# Side-chain swaps in a minibinder against a Trm112 family protein

The target was a Trm112 family protein from Candidatus Lokiarchaeota archaeon.

Target sequence: MKLWLFDILACPICKHFPLKLFIFSYQTEEEIFRSYLSNYQKSDSVSLKSQDTIQIDYDNEHQILIKDNIVIEPKPLVDYMDALLSSIKELNHIEDRSPYETSKKCLNLAKESIYNDLKNLSQNLNLDGFQERLAELEFLNKLKVDAEIDSGLLLCESCKRWYPIIETIPRMLPDEYRDKESELQFLESKKNLLDEKFFTLDLKPFALK

Starting binder: MLEEFVKNLIEKYKDDERIVKGLEKLLEIVEELDIDPEVDLDVLIAMVAGEGLKTRKEYKKFKEGFREWWEEFQ

Folding the sequences together gives this model.
């Protein structure tokens, strides 16, 4: 499962949005997360001119339109920034419990430094300032699009239903298709990656006792 | 019926290795659990997207196609 998918997932039962995500492991190798950080630190204006991720349409009838792999519909700069900042805020509902330190650094960089820089830009928005932030946009696009979660858990904080992510697949099935034995084995195997607080919830459809 | 539908989609997408991989994982789940067609299609689409779709643009296109073919299939 990729992070862009998490931006659009609601509880299939109560329709609550956003969900909470616990990441237990990535299919993406840790070295790839290092490359995201390294490429962000080394980015210059020459290499960003050749990038094809952030598409800027300068010729649209007195408006500049922007799209990328996070904000897929072309939008005016103001609306693009609002949608982008909203997508970054969804990362606050993610708890990275994987063995990777670099994935945690990537998520923290996005939520803190990059978010703050983009929010400041949005308060005094202009095209030149936007073009100075292409490295941040490229980093966010890589993180949201290319990082692949192998194992995790989705939680609806409204109805307390949880859904396993197994072999990249978010298994968001109705209660009647949930297999109590196998799914409790999954939850037990991940017990050390979850807080005691998580297990005090009235978890649906099943809980560990 | 859902099994047959997913098998038909695998044939339609046979040239897209990533989507086929996602659909094959969906088929395994549908066969194992004997899932009823009354399950929300957005749940099924999200499961395919978890493996087989790289971008949100691909997801939007796949979701539209999935719903159209389901309408034709039934």
């Amino acid at each position: 499962m990729k992070l862009w998918l998490f931006d659009i997932l609601a509880c299939p039962i109560c329709k609550h949005f956003p969900l909470k995500l616990f990441i237990f492991s990535y299919q993406t190798e840790e070295e790839i997360f290092r490359s995201y950080l390294s490429n962000y630190q080394k980015s210059d204006s020459v290499s960003l001119k050749s990038q094809d991720t952030i598409q800027i349409d300068y010729d649209n009838e007195h408006q500049i339109l922007i799209k990328d792999n996070i904000v897929i519909e072309p939008k005016p700069l103001v609306d693009y920034m609002d949608a982008l900042l909203s997508s970054i805020k969804e990362l606050n509902h993610i708890e990275d419990r994987s063995p990777y330190e670099t994935s945690k650094k990537c998520l923290n960089l996005a939520k803190e430094s990059i978010y703050n820089d983009l929010k400041n830009l949005s308060q005094n928005l202009n095209l030149d300032g936007f073009q100075e932030r292409l490295a941040e946009l490229e980093f966010l696009n890589k993180l949201k699009v290319d990082a692949e979660i192998d194992s995790g858990l989705l939680l609806c904080e409204s109805c307390k239903r949880w859904y396993p992510i197994i072999e990249t697949i978010p298994r968001m099935l109705p209660d009647e298709y949930r297999d109590k034995e196998s799914e409790l084995q999954f939850l037990e195997s991940k017990k050390n990656l979850l807080d005691e607080k998580f297990f005090t919830l009235d978890l649906k459809p099943f809980a560990l006792k | 019926m859902l099994e047959e539908f997913v098998k038909n989609l695998i044939e339609k997408y046979k040239d897209d290795e990533r989507i086929v991989k996602g659909l094959e994982k969906l088929l395994e789940i549908v066969e194992e659990l004997d899932i009823d067609p009354e399950v929300d299609l957005d749940v099924l689409i999200a499961m395919v997207a978890g493996e087989g779709l790289k971008t949100r643009k691909e997801y939007k296109k796949f979701k539209e196609g999935f719903r159209e073919w389901w309408e034709e299939f039934q």

All structures and changes in binding described here were predicted by a model, and none was measured.

## Step 1: Asp34→Lys

The binder's Asp34→Lys swap was predicted to boost binding and entered the working design. Both side chains at this loop position only grazed the target's Tyr177, so the contacts did not explain the gain from reversing the charge.

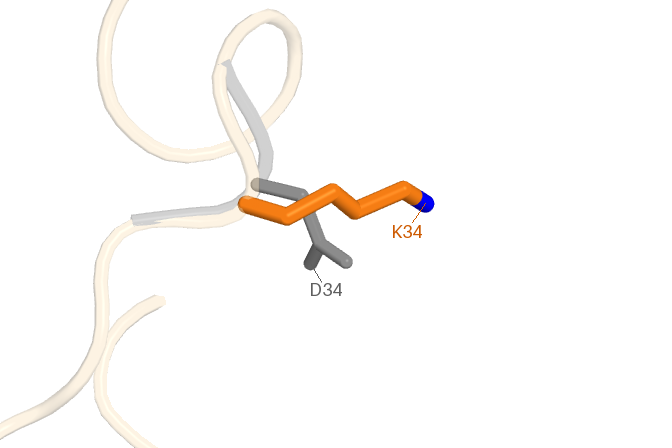
Asp34→Lys, with the old side chain gray and the new one orange; target residues, blue in the close-ups, are too distant to appear here. The close-ups each come from a single predicted structure, whose polar contacts are dashed; some don't hold up in repeat predictions, and the text doesn't count them.

## Step 2: Val39→Ile + Val43→Ala + Lys60→Glu

Predicted binding was far weaker with these swaps, and the model could not place the binder reliably. Loop residue Val39 had rested against the target's Pro174 and Tyr177, and Val43, in helix 3, against its Leu173. Lys60, in helix 4, had formed a salt bridge with the target's Glu73, which a glutamate would tend to repel. Altered hydrophobic fit could also have contributed.

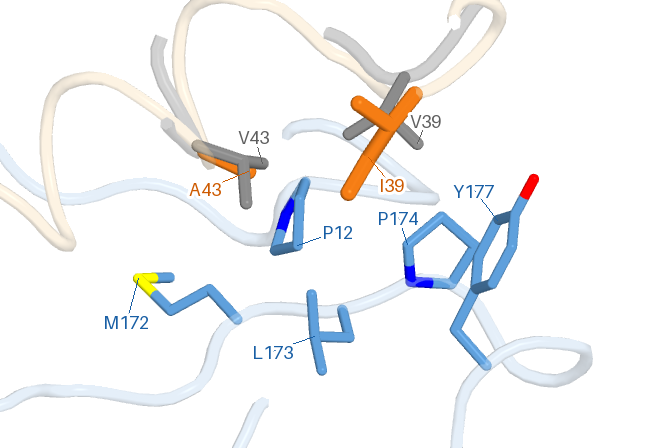
Val39→Ile and Val43→Ala beside the target's Pro12, Met172, Leu173, Pro174 and Tyr177.

## Step 3: Ile29→Glu + Lys34→Thr + Thr55→Val

This variant was much less likely to bind, by the model, and its position was uncertain. Ile29, in helix 2, had lain against the target's Ile169 and Arg171, where a carboxylate may have been costly to bury. Loop residues 34 and 55 had made only marginal contact, although reversing the gain from Lys34 could also have mattered.

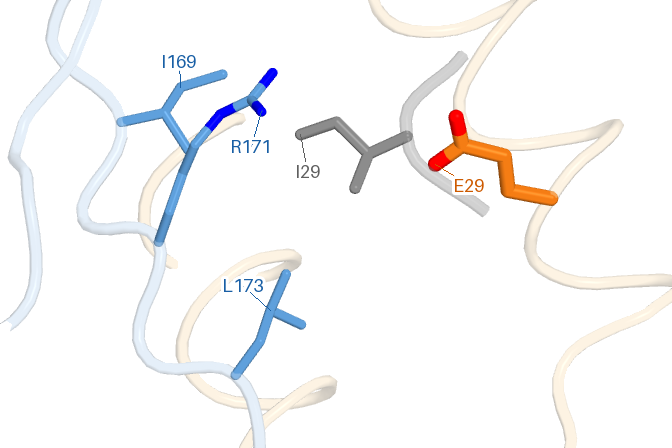
Ile29→Glu, overlaid on the earlier pose, near the target's Ile169, Arg171 and Leu173.

## Step 4: Asp36→Ile + Asp40→Thr

Replacing these loop aspartates was predicted to be strongly deleterious and left no dependable binding mode. Asp36 had hydrogen-bonded through its backbone to the target's Tyr177, while Asp40 had paired with the target's Lys15. Threonine could not supply that salt bridge, and isoleucine may have disturbed the loop's shape.

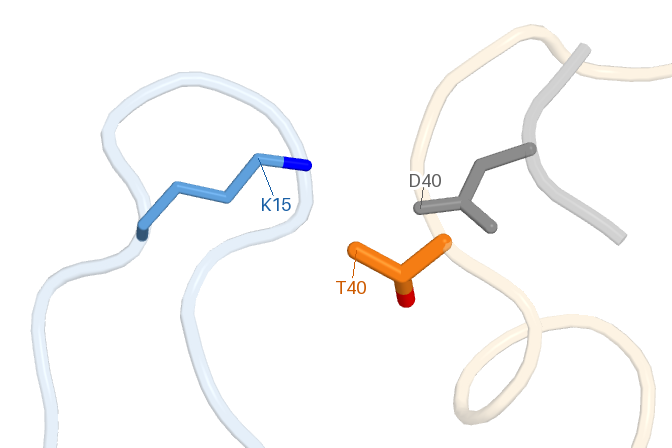
Asp40→Thr next to the target's Lys15.

## Step 5: Asp40→Glu + Val43→Ile + Gly50→Met

The resulting design was far inferior by the score, with no well-defined complex. Gly50, in helix 3, had made backbone hydrogen bonds to the target's Met1 and Thr168, a close approach that probably left little room for methionine. The other swaps preserved chemistry but enlarged the binder side chains facing the target's Lys15 and Leu173.

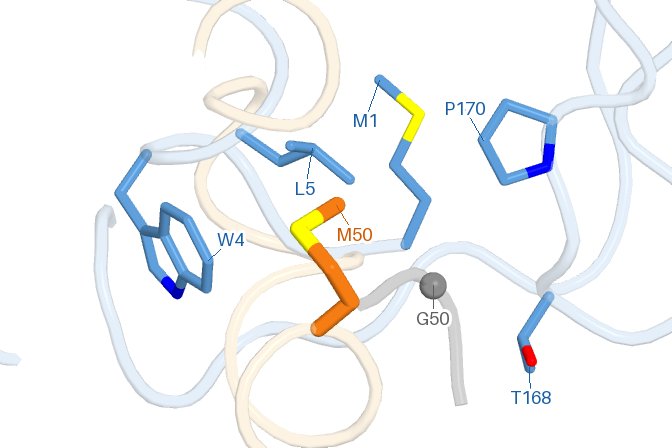
Gly50→Met, superposed on the earlier pose, among the target's Met1, Trp4, Leu5, Thr168 and Pro170.

## Step 6: Leu53→Ile + Arg56→Lys

This pair was predicted to be beneficial, and both swaps joined the working design. In the loop, Ile53 settled against the target's Trp4, which leucine had only brushed. In helix 4, Lys56 kept arginine's packing against the target's Trp4 and Ile72 and added a hydrogen bond to the backbone of its Ile70. Either the closer nonpolar fit or the new bond could have accounted for the gain.

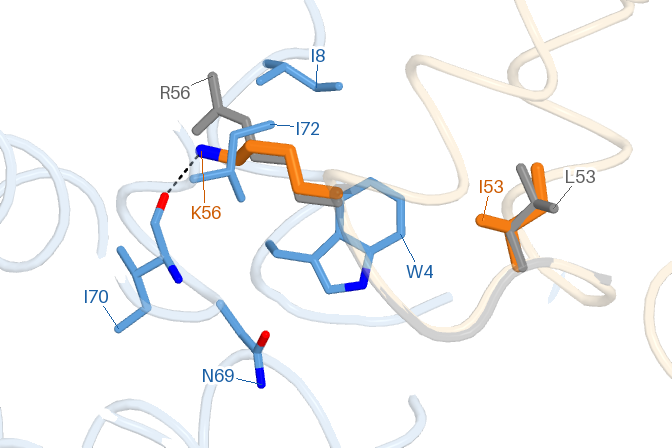
Leu53→Ile and Arg56→Lys with the target's Trp4, Ile8, Asn69, Ile70 and Ile72.

## Step 7: Leu33→Ile + Asp40→Glu

Together, these swaps were predicted to diminish binding sharply. Ile33, in helix 2, packed against the target's Tyr177 more closely than leucine had, and Glu40 retained the salt bridge to its Lys15. However, the binder's Val39 lost contact with the target's Pro174. The longer acid or the β-branched isoleucine may have displaced the loop, which suggested that keeping the charge pair was not enough.

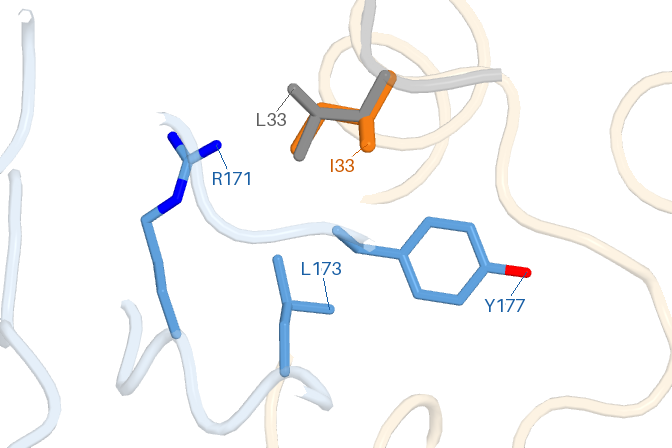
Leu33→Ile near the target's Arg171, Leu173 and Tyr177.

## Step 8: Leu33→His

Leu33→His was predicted to be roughly neutral and was not retained. Unlike the loosely engaged leucine, histidine packed against the target's Leu173 and hydrogen-bonded to the backbone of its Tyr177. Elsewhere, the binder's Arg18 gained a salt bridge to the target's Glu148, while the binder's Val43 lost contact with the target's Leu173. These changes may have offset one another.

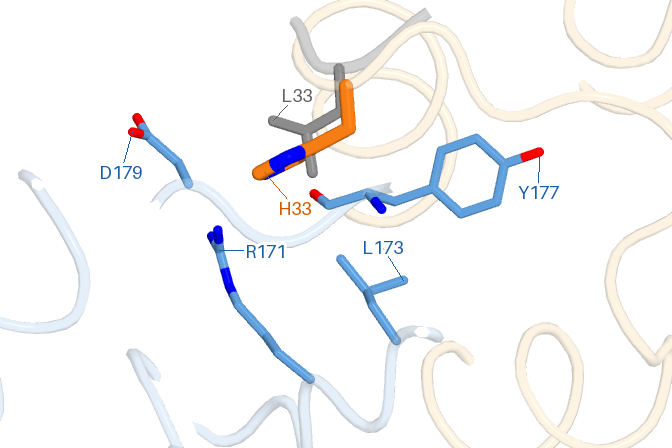
Leu33→His with the target's Arg171, Leu173, Tyr177 and Asp179.

## Step 9: Gly50→Leu + Lys57→Trp

Predicted binding became much weaker, and the binder had no clear placement. Tryptophan removed a charge in helix 4 that had sat unfavorably near the target's Lys67, but added bulk beside its Ile72. Leucine, like methionine earlier, may have crowded the backbone contact between binder position 50 and the target's Met1.

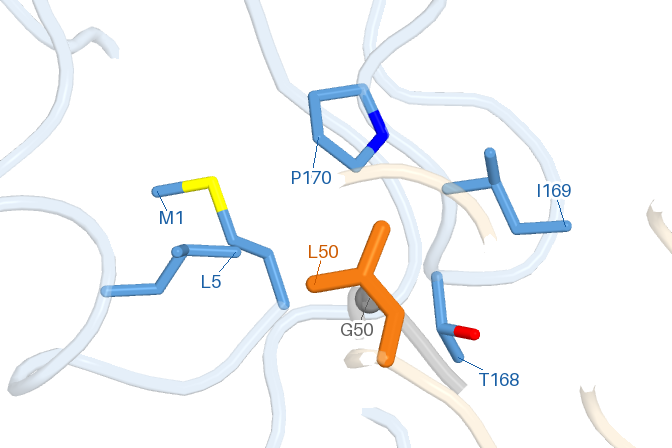
Gly50→Leu amid the target's Met1, Leu5, Thr168, Ile169 and Pro170.

## Step 10: Asp36→Ile + Val39→Thr + Tyr59→Ala

By the model, this combination was far less likely to bind, and no trustworthy pose emerged. Alanine removed the helix 4 ring that had covered the target's Trp4 and Ile8. Threonine put a hydroxyl where valine had met the target's Pro174 and Tyr177, and Asp36→Ile again altered that loop. Lost hydrophobic contact was a plausible cause.

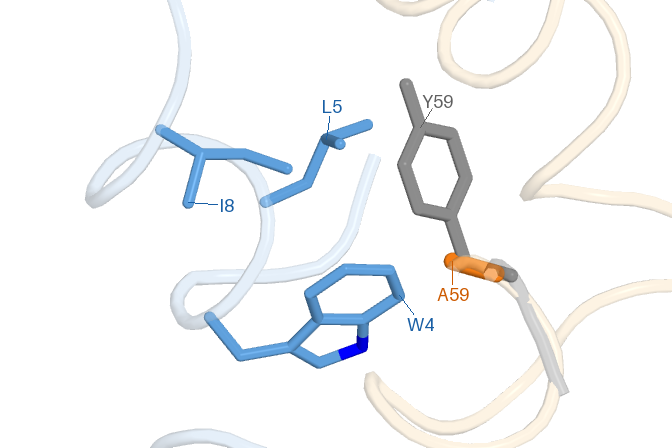
Tyr59→Ala opposite the target's Trp4, Leu5 and Ile8.

## Step 11: Val39→Met + Glu51→Trp

These larger side chains were predicted to be highly deleterious, leaving the complex unresolved. Methionine may have fitted poorly in valine's place against the target's Pro174 and Tyr177. Tryptophan replaced a helix 3 glutamate that had hydrogen-bonded to the target's Thr168, and its ring may have been too bulky there.

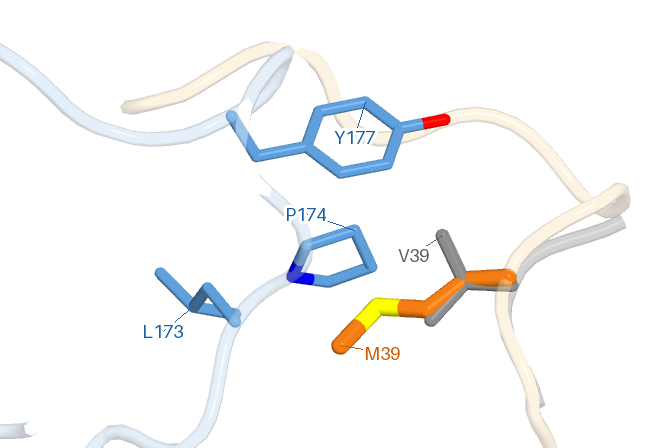
Val39→Met beside the target's Leu173, Pro174 and Tyr177.

## Step 12: Tyr59→Phe + Lys60→Arg

This conservative pair was inferior by the score. Phe59 still lay against the target's Trp4 and Ile8, and Arg60 kept the salt bridge to its Glu73 while adding contact with its Ile72. Nothing in these contacts accounted for the decline.

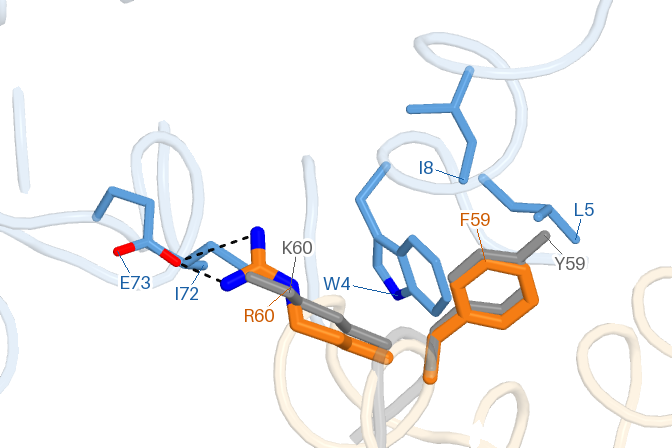
Tyr59→Phe and Lys60→Arg with the target's Trp4, Leu5, Ile8, Ile72 and Glu73.

## Step 13: Val39→Arg + Asp40→Gln + Lys60→Val

The model predicted far weaker binding and found no convincing arrangement of the chains. The swaps removed the binder charges that had paired with the target's Lys15 and Glu73, and put a long, charged side chain at a site that had packed against its Pro174 and Tyr177. Any of these changes could have been responsible.

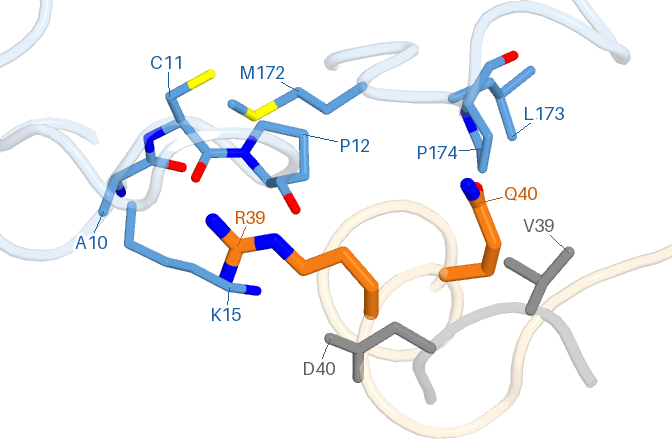
Val39→Arg and Asp40→Gln, laid over the earlier pose, near the target's Pro12, Lys15, Met172, Leu173 and Pro174.

## Step 14: Ala49→Tyr

On its own, Ala49→Tyr was predicted to diminish binding greatly, and the binder's placement became doubtful. The alanine methyl in helix 3 had packed against the target's Leu5. An aromatic ring probably could not fit where the chains approached so closely.

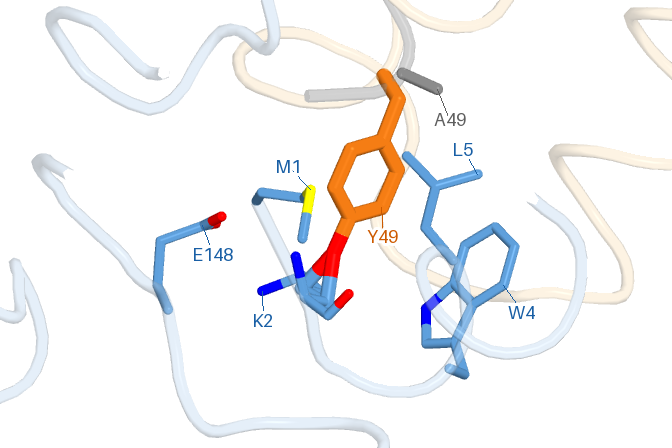
Ala49→Tyr facing the target's Met1, Lys2, Trp4, Leu5 and Glu148.

## Step 15: Ile35→Leu + Glu38→Asp + Glu51→Val

Predicted binding was stronger, and all three swaps passed into the working design. In the loop, Leu35 reached the target's Leu173 as well as its Tyr177, while position 38 made no consistent contact before or after. Val51 exchanged glutamate's hydrogen bond to the target's Thr168 for packing against its Ile169.

The surrounding contacts also shifted. The binder's Ile29 gained contact with the target's Ile169, and the binder's Val43 with the target's Pro12 and Met172. Binder residues Val43 and Met47 left the target's Leu173, and the binder's Lys25 lost its hydrogen bond to the backbone of the target's Glu167. Better hydrophobic packing may have outweighed the lost bonds, although no swap was tested alone.

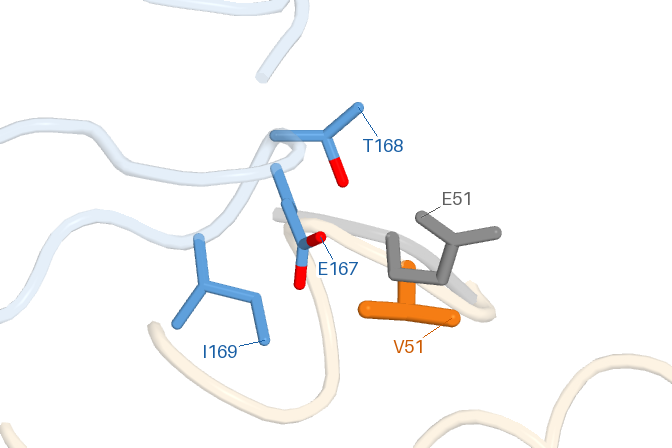
Glu51→Val alongside the target's Glu167, Thr168 and Ile169.

## Step 16: Lys54→Met + Lys56→Arg + Tyr59→Phe

This variant was markedly inferior by the score and was set aside. Met54, in the loop, lost lysine's backbone hydrogen bond to the target's Trp4, and the binder's Ile53 no longer packed against that ring. Arg56 traded the bond to the target's Ile70 for a salt bridge with its Asp7. Phe59 kept its packing, and the binder's Gly50 regained a backbone bond to the target's Met1. The new interactions apparently did not compensate for a looser hold around the target's Trp4.

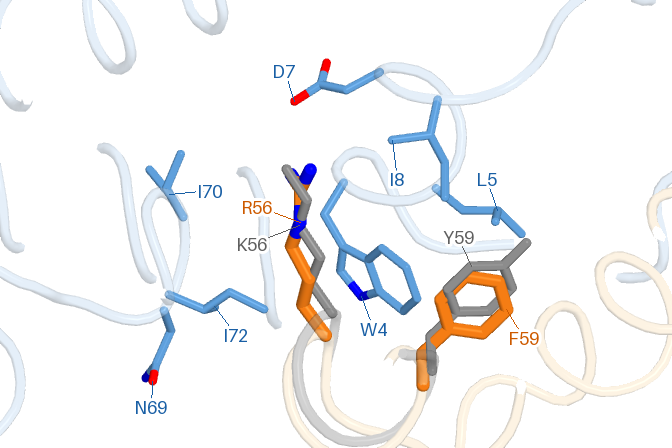
Lys56→Arg and Tyr59→Phe with the target's Trp4, Asp7, Ile8, Ile70 and Ile72.

## The final design and the target's preferences

The best design came from step 15 and carried Asp34→Lys + Ile35→Leu + Glu38→Asp + Glu51→Val + Leu53→Ile + Arg56→Lys. Its predicted binding was far stronger than that of the starting binder, and its interface was confidently modelled.

Final binder: MLEEFVKNLIEKYKDDERIVKGLEKLLEIVEELKLDPDVDLDVLIAMVAGVGIKTKKEYKKFKEGFREWWEEFQ

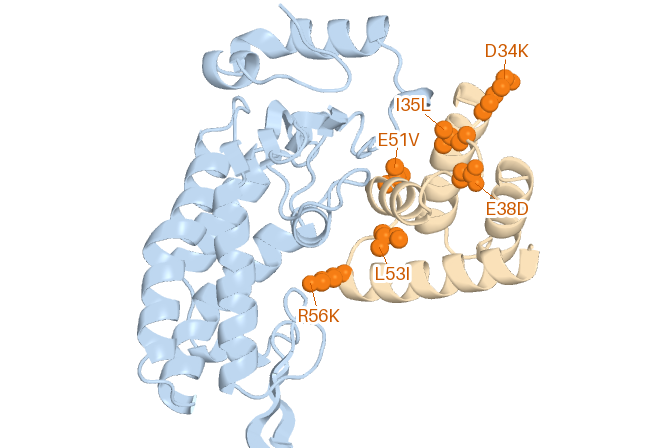
The final complex, with the target pale blue, the binder pale orange and side chains that differ from the start as orange spheres.

The predictions favored close packing on two target surfaces. Around the target's Trp4, Ile8 and Ile72, the binder used Ile53, Lys56 and the ring of Tyr59, supported by backbone hydrogen bonding from Lys54. Along the target's Ile169 to Tyr177 segment, it used aliphatic side chains at positions 29, 35, 39, 43, 47 and 51, with backbone bonds from Asp36 and Gly50. Complementary charges added to these surfaces, with binder Asp40 facing target Lys15 and binder Lys60 facing target Glu73. Lysine was also preferred to aspartate at binder position 34, for reasons that remained unclear.

The predictions argued most directly against a bulky residue in place of the binder's Ala49. With less certainty, since these swaps came in combinations, they favored leaving the binder's Gly50, Val39, Asp40 and Tyr59 unchanged, even where a substitute was chemically similar, and keeping charged side chains off the hydrophobic contacts at positions 29 and 39.